# Designing a minibinder against an archaeal PIN domain-containing protein

Target sequence: MIVIDASAIAKYILKEEGWEHLEQYLAMGPVSVDHALLEVTNAVWKHFVLYEWVDKEIAEKMFRAIDLLPNVIPFERFQGYLKEAREIAVECRISVYDSLYISQARKYGTLLTSDKKQGKIAEGLGINVIFI

Starting binder, 93 residues: DSDESRESAALRFQLLKYFFMLQDDIAGPGFSADDSERLWEEFDEVVAQFRRQRERADDDDDDEEDEEDREILEAFEELAEEVEEARRRRRRR

The two are predicted to dock like this:
Amino acid sequence: MIVIDASAIAKYILKEEGWEHLEQYLAMGPVSVDHALLEVTNAVWKHFVLYEWVDKEIAEKMFRAIDLLPNVIPFERFQGYLKEAREIAVECRISVYDSLYISQARKYGTLLTSDKKQGKIAEGLGINVIFI
Amino acid sequence: DSDESRESAALRFQLLKYFFMLQDDIAGPGFSADDSERLWEEFDEVVAQFRRQRERADDDDDDEEDEEDREILEAFEELAEEVEEARRRRRRR
Repeated sequence: MIVIDASAIAKYILKEEGWEHLEQYLAMGPVSVDHALLEVTNAVWKHFVLYEWVDKEIAEKMFRAIDLLPNVIPFERFQGYLKEAREIAVECRISVYDSLYISQARKYGTLLTSDKKQGKIAEGLGINVIFI
Repeated sequence: DSDESRESAALRFQLLKYFFMLQDDIAGPGFSADDSERLWEEFDEVVAQFRRQRERADDDDDDEEDEEDREILEAFEELAEEVEEARRRRRRR
């Protein structure tokens, strides 16, 4: 089973360059943690409010797509990964948020990420990584 | 994790994909009325495929799984109806 992190989900929702390559993996039913929903929602908010790269109509479509994500991606409670995540975060000197996905990917075996730094750390921990 | 579970995941993603594309049809650039009609027909076919898969799963009869699939389909259909209504108002006859 593949763990998809917030960076890859955001790439799909925001239609960042190369987002089409995610479709094959999304069709496989990847898993994530529920905190990803907050991160992706905030990314859309930034694009609308801070960066003004998208207008209100586009932002509302993106928010609606996020509302549908739980029907496509099983989101596990982040609390089940939090203890290991903070150990990883301290050891690897990365955020606890990023460490949630690494902890989940240790359980499931594979991390799908668009964050090269995050992916390299996961590889160093023996996790199979799909860079998108 | 069965072949049926993988097919269900693929169909759920297809529903999201076409719904996102249909929203682009209303607000996005570079589409024609023929393209829009084709996208709606494709969405309807994915809904039909999802319903057919669900009907086969009823023979195995996990009521909790059937209820979840029904709720998923209803959520996509309700949002698609909102998009279609907004589209009709923009076109004006």

The target site is mostly helical. It offers nonpolar surface at Y12, L26, A27, A65, L68, L69, V72 and P74, alongside the charged K15, E23, K61 and R64 and the polar N71. All structures and binding effects described here are computational predictions, with no experimental measurements behind them.

Each design is compared with the reference, the best binder up to that point. The first reference is the starting sequence, which has no reliably modelled position on the target.

## 1. R6L, F20M, F76M and E82P

The binder with R6L and F20M in helix 1 and F76M and E82P in helix 3 ranks worse. Neither it nor the reference docks convincingly, so contacts cannot explain the difference. Proline can disrupt a helix, but its effect is not isolated here.

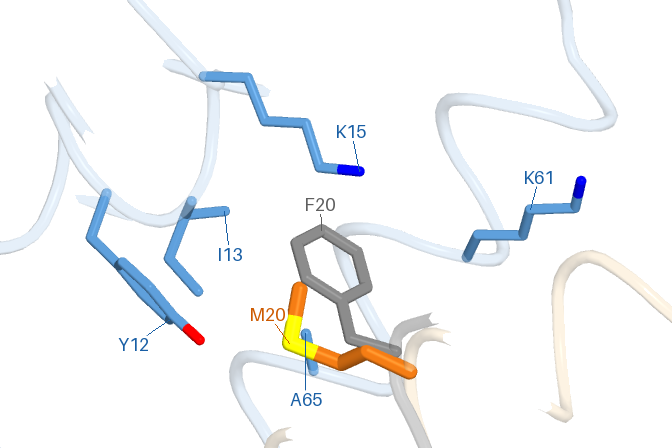
Binder F20M near target Y12, K61 and A65, with the old side chain gray, the new one orange and target residues blue. In every panel, a dashed line is a polar contact in that particular model; the text counts only contacts that most of the models share.

## 2. F13A

F13A in helix 1 is disfavored by the calculation. Alanine removes an aromatic ring that could cover nonpolar surface, though with both placements uncertain, no lost contact can be named.

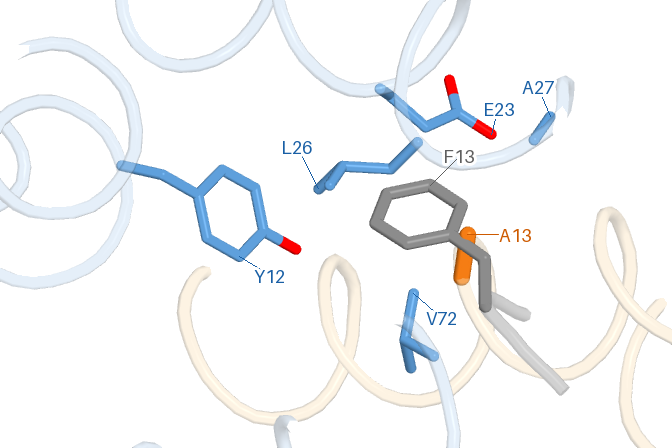
Binder F13A with target Y12, E23, L26, A27 and V72.

## 3. L16F

With L16F in helix 1, predicted binding is improved. The binder now takes a definite position, with F16 resting against target Y12, A65, L68, L69 and V72. The broader ring plausibly helps seat the helix on this hydrophobic patch. This design becomes the reference.

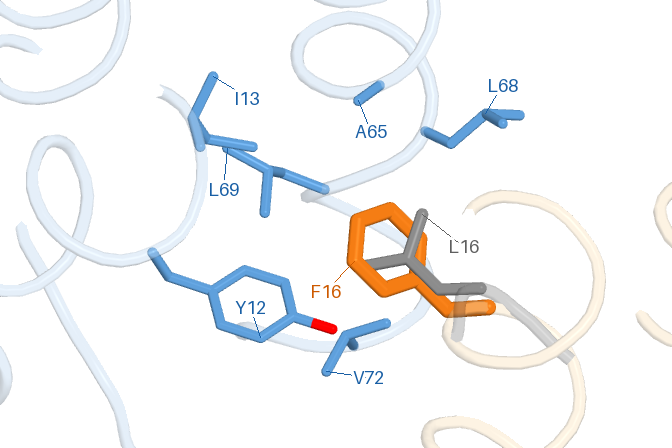
Binder L16F with target Y12, A65, L68, L69 and V72.

## 4. F13R and Q23R

Combining F13R and Q23R in helix 1 ranks far worse. In the reference, binder F13 lies against target Y12, E23, L26, A27 and V72, while binder Q23 meets target K61. With the arginines, the placement becomes unreliable. Charge on a largely nonpolar patch and repulsion from K61 are both possible causes.

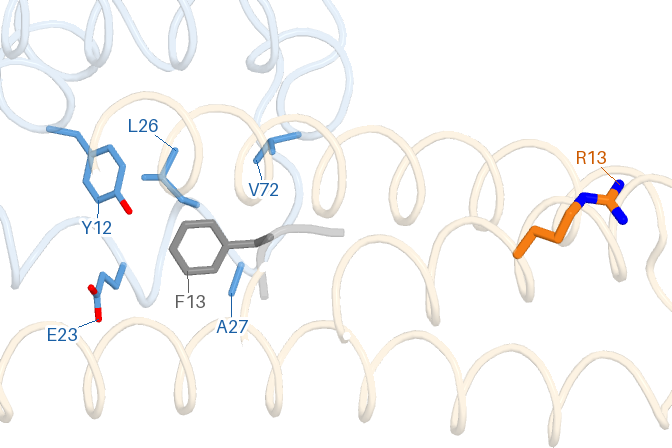
Binder F13R, laid onto the earlier design's pose, with target Y12, E23, L26, A27 and V72.

## 5. A10V and F13L

The pair A10V and F13L is expected to hurt binding. Binder A10 in the reference makes a backbone-to-backbone hydrogen bond with target A27, beside the F13 patch. The variant has no dependable binding position. Valine may crowd that close approach, or leucine may cover the patch less well than a ring.

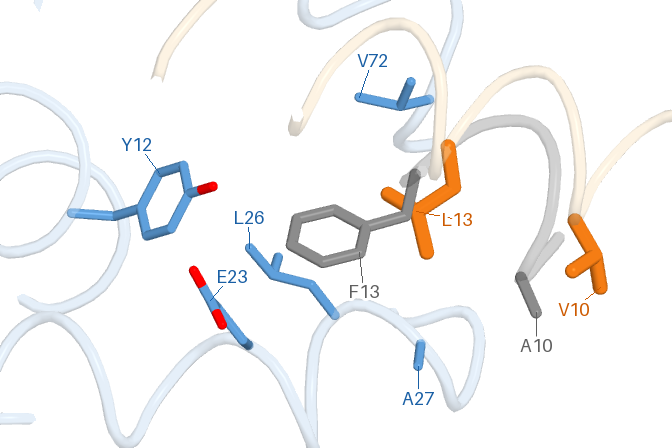
Binder F13L and A10V with target Y12, L26, A27 and V72.

## 6. A75T

The calculation favors A75T in helix 3. Alanine only grazes target N71, whereas threonine lightly reaches both L68 and N71. Its methyl and hydroxyl groups may suit this mixed edge, although such faint contacts explain little. T75 is carried forward.

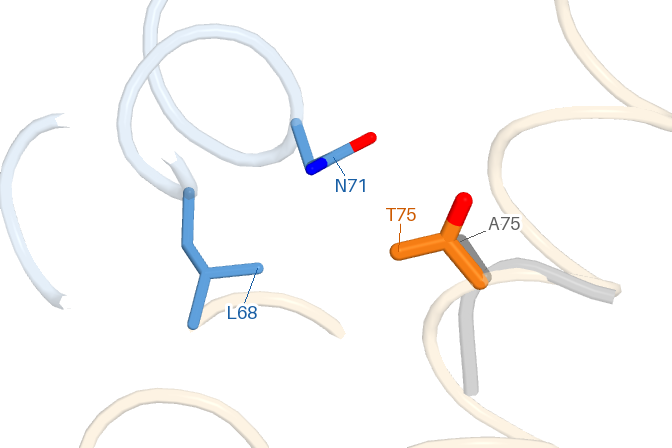
Binder A75T with target L68 and N71.

## 7. F16L

Reverting with F16L reduces predicted binding. Leucine keeps target L68 and V72 but gives up Y12, A65 and L69, and the backbone bond from binder A10 to target A27 disappears. In this background the ring appears to seat helix 1 better, so F16 stays.

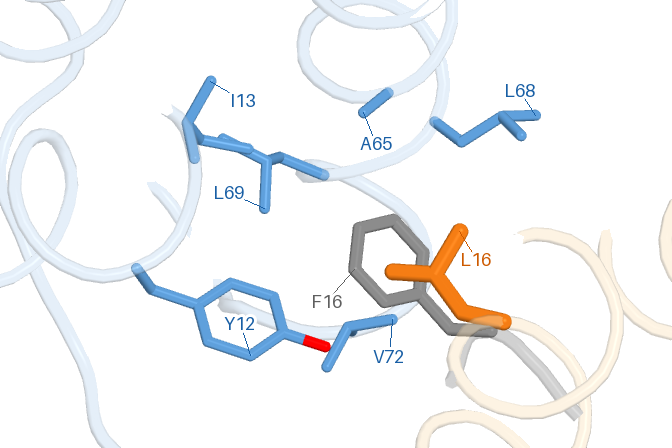
Binder F16L with target Y12, A65, L68, L69 and V72.

## 8. I72R

I72R in helix 3 ranks worse. Both side chains lie against target N71, but binder F13 loses its contact with target V72. The long, charged arginine may shift the binder slightly without gaining a polar bond in return.

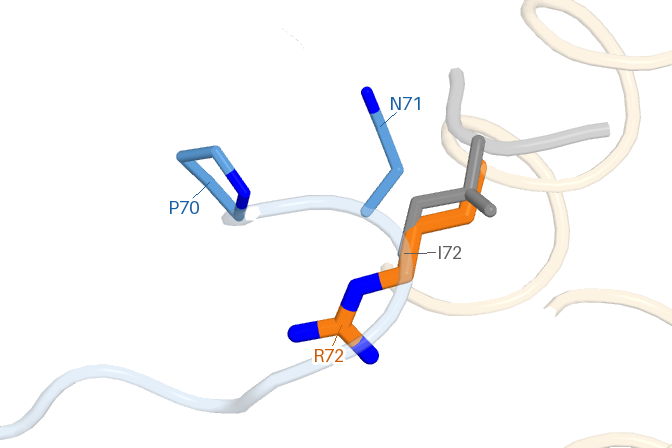
Binder I72R with target P70 and N71.

## 9. A10F, F13Y, Q23R and I72P

Together, A10F, F13Y, Q23R and I72P are strongly disfavored. The binder no longer settles reliably on the site. All four positions contact the target in the reference: A10 at A27, F13 around Y12, Q23 at K61 and I72 at N71. Extra bulk, a buried hydroxyl, charge repulsion or a proline-distorted helix could each contribute.

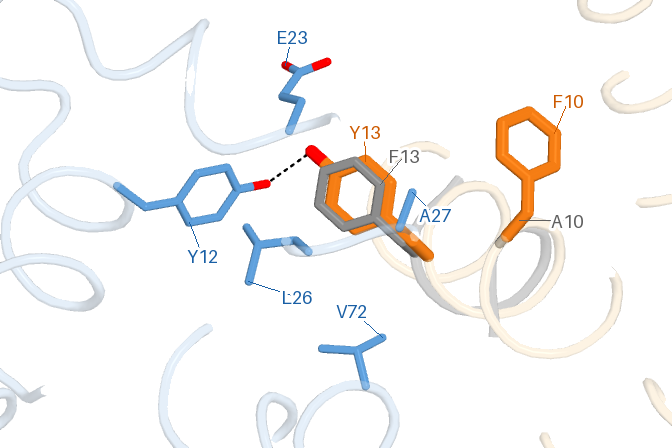
Binder F13Y and A10F with target Y12, L26, A27 and V72.

## 10. E82Y

Predicted binding is reduced by E82Y in helix 3. The glutamate forms a salt bridge with target R64, which tyrosine merely brushes. Losing the charge pair is the likely cost, and E82 is retained.

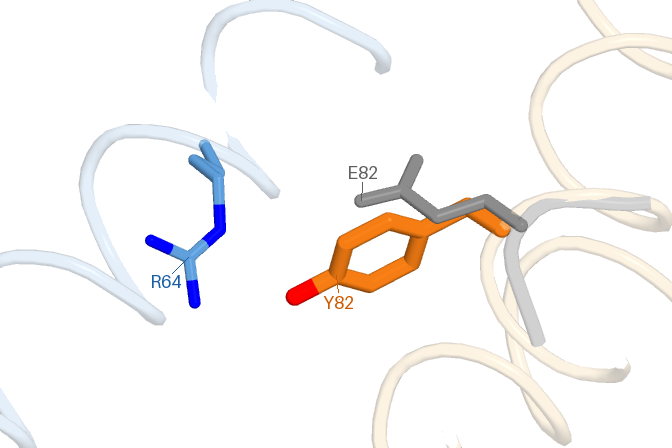
Binder E82Y with target R64.

## 11. F16Y, D25V, E68W and I72T

The set F16Y, D25V, E68W and I72T ranks better. Binder Y16 keeps the contacts with target A65, L68, L69 and V72, loses Y12, and adds a hydrogen bond to the A65 backbone. Position 25 has no lasting target contact before or after.

In helix 3, W68 replaces a glutamate that had no steady partner, hydrogen bonding to the backbone of target P70 and lying against P74. Tryptophan offers both an NH donor and a flat face suited to proline. Binder T72 turns a nonpolar contact with target N71 into a hydrogen bond. These additions probably help, but none can be credited alone. All four replacements enter the reference.

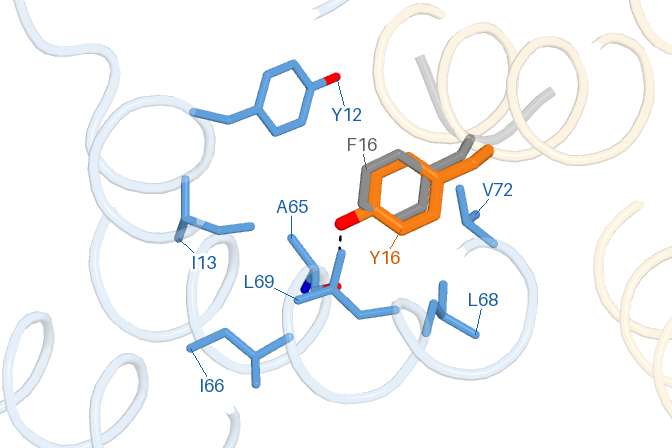
Binder F16Y with target A65, L68, L69 and V72.

## 12. Q23E

Q23E leaves predicted binding essentially unchanged. Binder Q23, which now only skims target R64, gives way to a glutamate that forms a salt bridge with it. The cost of removing water from the charges may offset their attraction. Q23 stays.

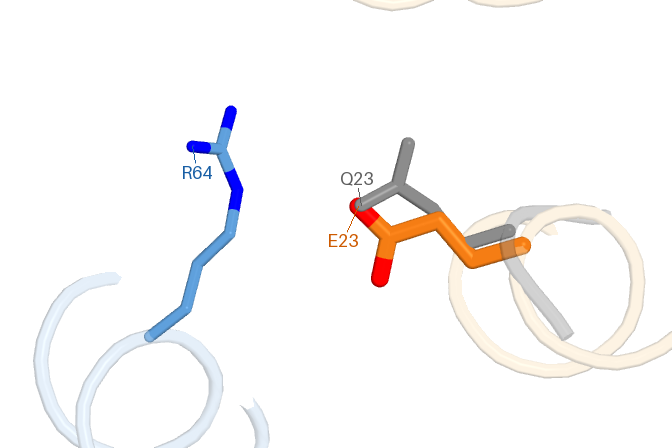
Binder Q23E with target R64.

## 13. Q23D and F76S

With Q23D and F76S, the design ranks far worse. Its position on the target becomes uncertain. Aspartate is shorter than the glutamine near target R64, and serine removes the binder ring that rests on target N71. Since glutamate is tolerated at position 23, negative charge alone seems an unlikely cause, but the two replacements cannot be separated.

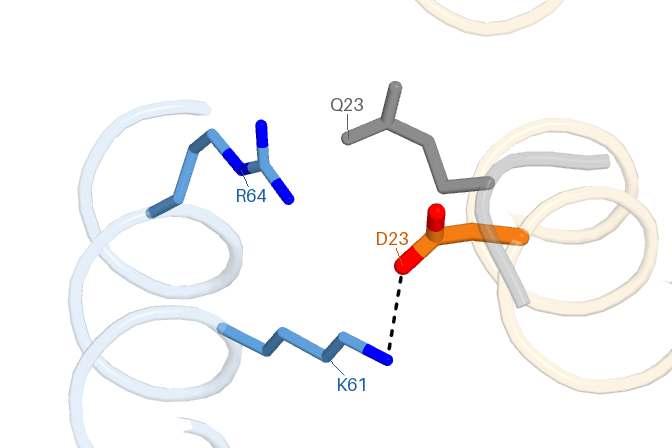
Binder Q23D with target K61 and R64.

## 14. F76M

On its own, F76M is expected to hurt. Methionine still meets target N71, and binder T72 gains close contact there, but binder F19 loses target L68. The rigid ring may hold the two binder helices against the site better than a flexible chain does. F76 is kept.

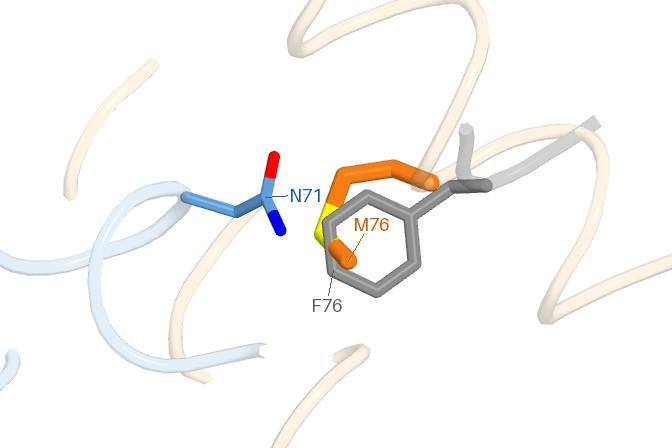
Binder F76M with target N71.

## 15. Q14L and Y16L

Q14L with Y16L is favored by the calculation. Position 14 has no persistent target contact either way. L16 retains target L68 and V72 but loses A65, L69 and the backbone hydrogen bond. Binder T72 gains close contact with target N71, while binder F13 loses V72.

The contacts do not explain the gain. Q14L might stabilize the binder's helix, or the changed background may accommodate leucine better than in design 7. Both replacements are carried forward.

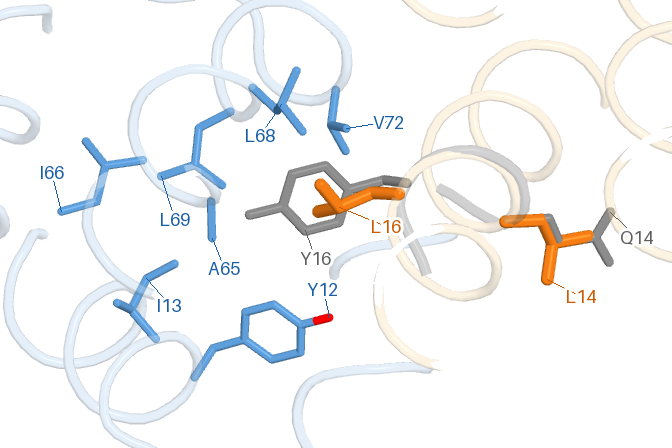
Binder Y16L and Q14L with target A65, L68, L69 and V72.

## 16. F20I, G30N, L79V and R91A

Predicted binding improves with F20I, G30N, L79V and R91A. In helix 1, F20 lies against target K61, A65 and L68, whereas I20 meets Y12 and A65. In helix 3, V79 trades leucine's firm contact with target L68 for light ones with R64 and L68. Position 30, in a loop, and position 91 stay out of steady contact.

Elsewhere, binder L16 gains target A65, binder F76 gains L68, and binder D24 forms a salt bridge with K15. The smaller side chains may let the helices settle more snugly, though no replacement is isolated. All four are kept.

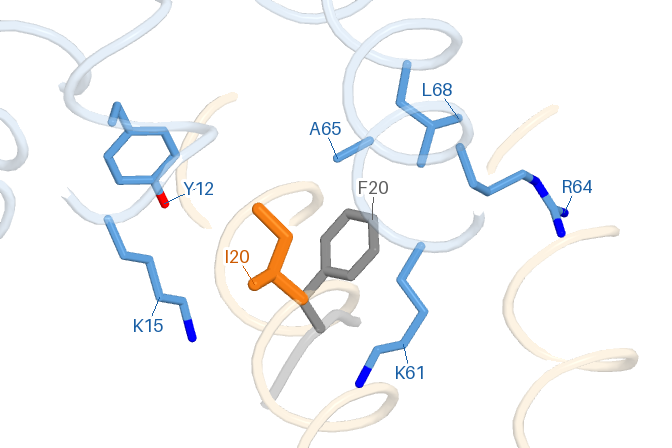
Binder F20I with target Y12, K61, A65 and L68.

## What this target wants

Design 16 is the best overall, ranking far better than the start, with a confidently predicted interface.

Final sequence: DSDESRESAALRFLLLKYFIMLQDVIAGPNFSADDSERLWEEFDEVVAQFRRQRERADDDDDDEEDEWDRETLETFEEVAEEVEEARRRRARR

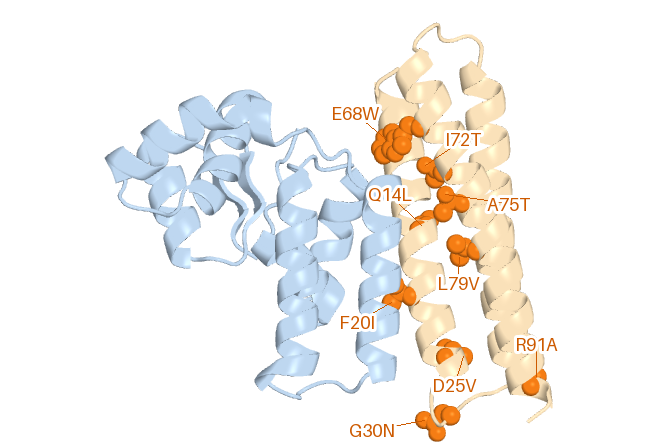
The final complex, with the target pale blue, the binder pale orange and side chains that differ from the start as orange spheres.

The predictions favor a hydrophobic face on binder helix 1. F13 covers target Y12, E23, L26 and A27, while L16, F19 and I20 spread across Y12, R64, A65, L68 and V72. Position 16 takes a sizeable hydrophobic side chain, with the choice of ring or leucine apparently depending on the rest of the design. The small A10 sits where the backbone bonds to target A27.

On helix 3, the favored design places aromatic F76 on target L68 and N71, and W68 at P70, N71 and P74. A small polar T72 bonds to N71, and threonine is preferred to alanine at binder position 75.

Polar contacts line the edges. Binder E82 pairs with target R64, D24 with K15 and K61, and K17 with E23, while binder R12 bonds to the N71 backbone and Q23 rests on K61. Of these, only E82 is shown to matter by a single replacement, and an extra salt bridge at position 23 brings no predicted gain.

The calculations argue against replacing F13 or F76, removing the charge at 82, or putting arginine at 72. Larger residues at 10, arginine or aspartate at 23, and prolines in helix 3 also warrant caution, though they appear only in disfavored combinations.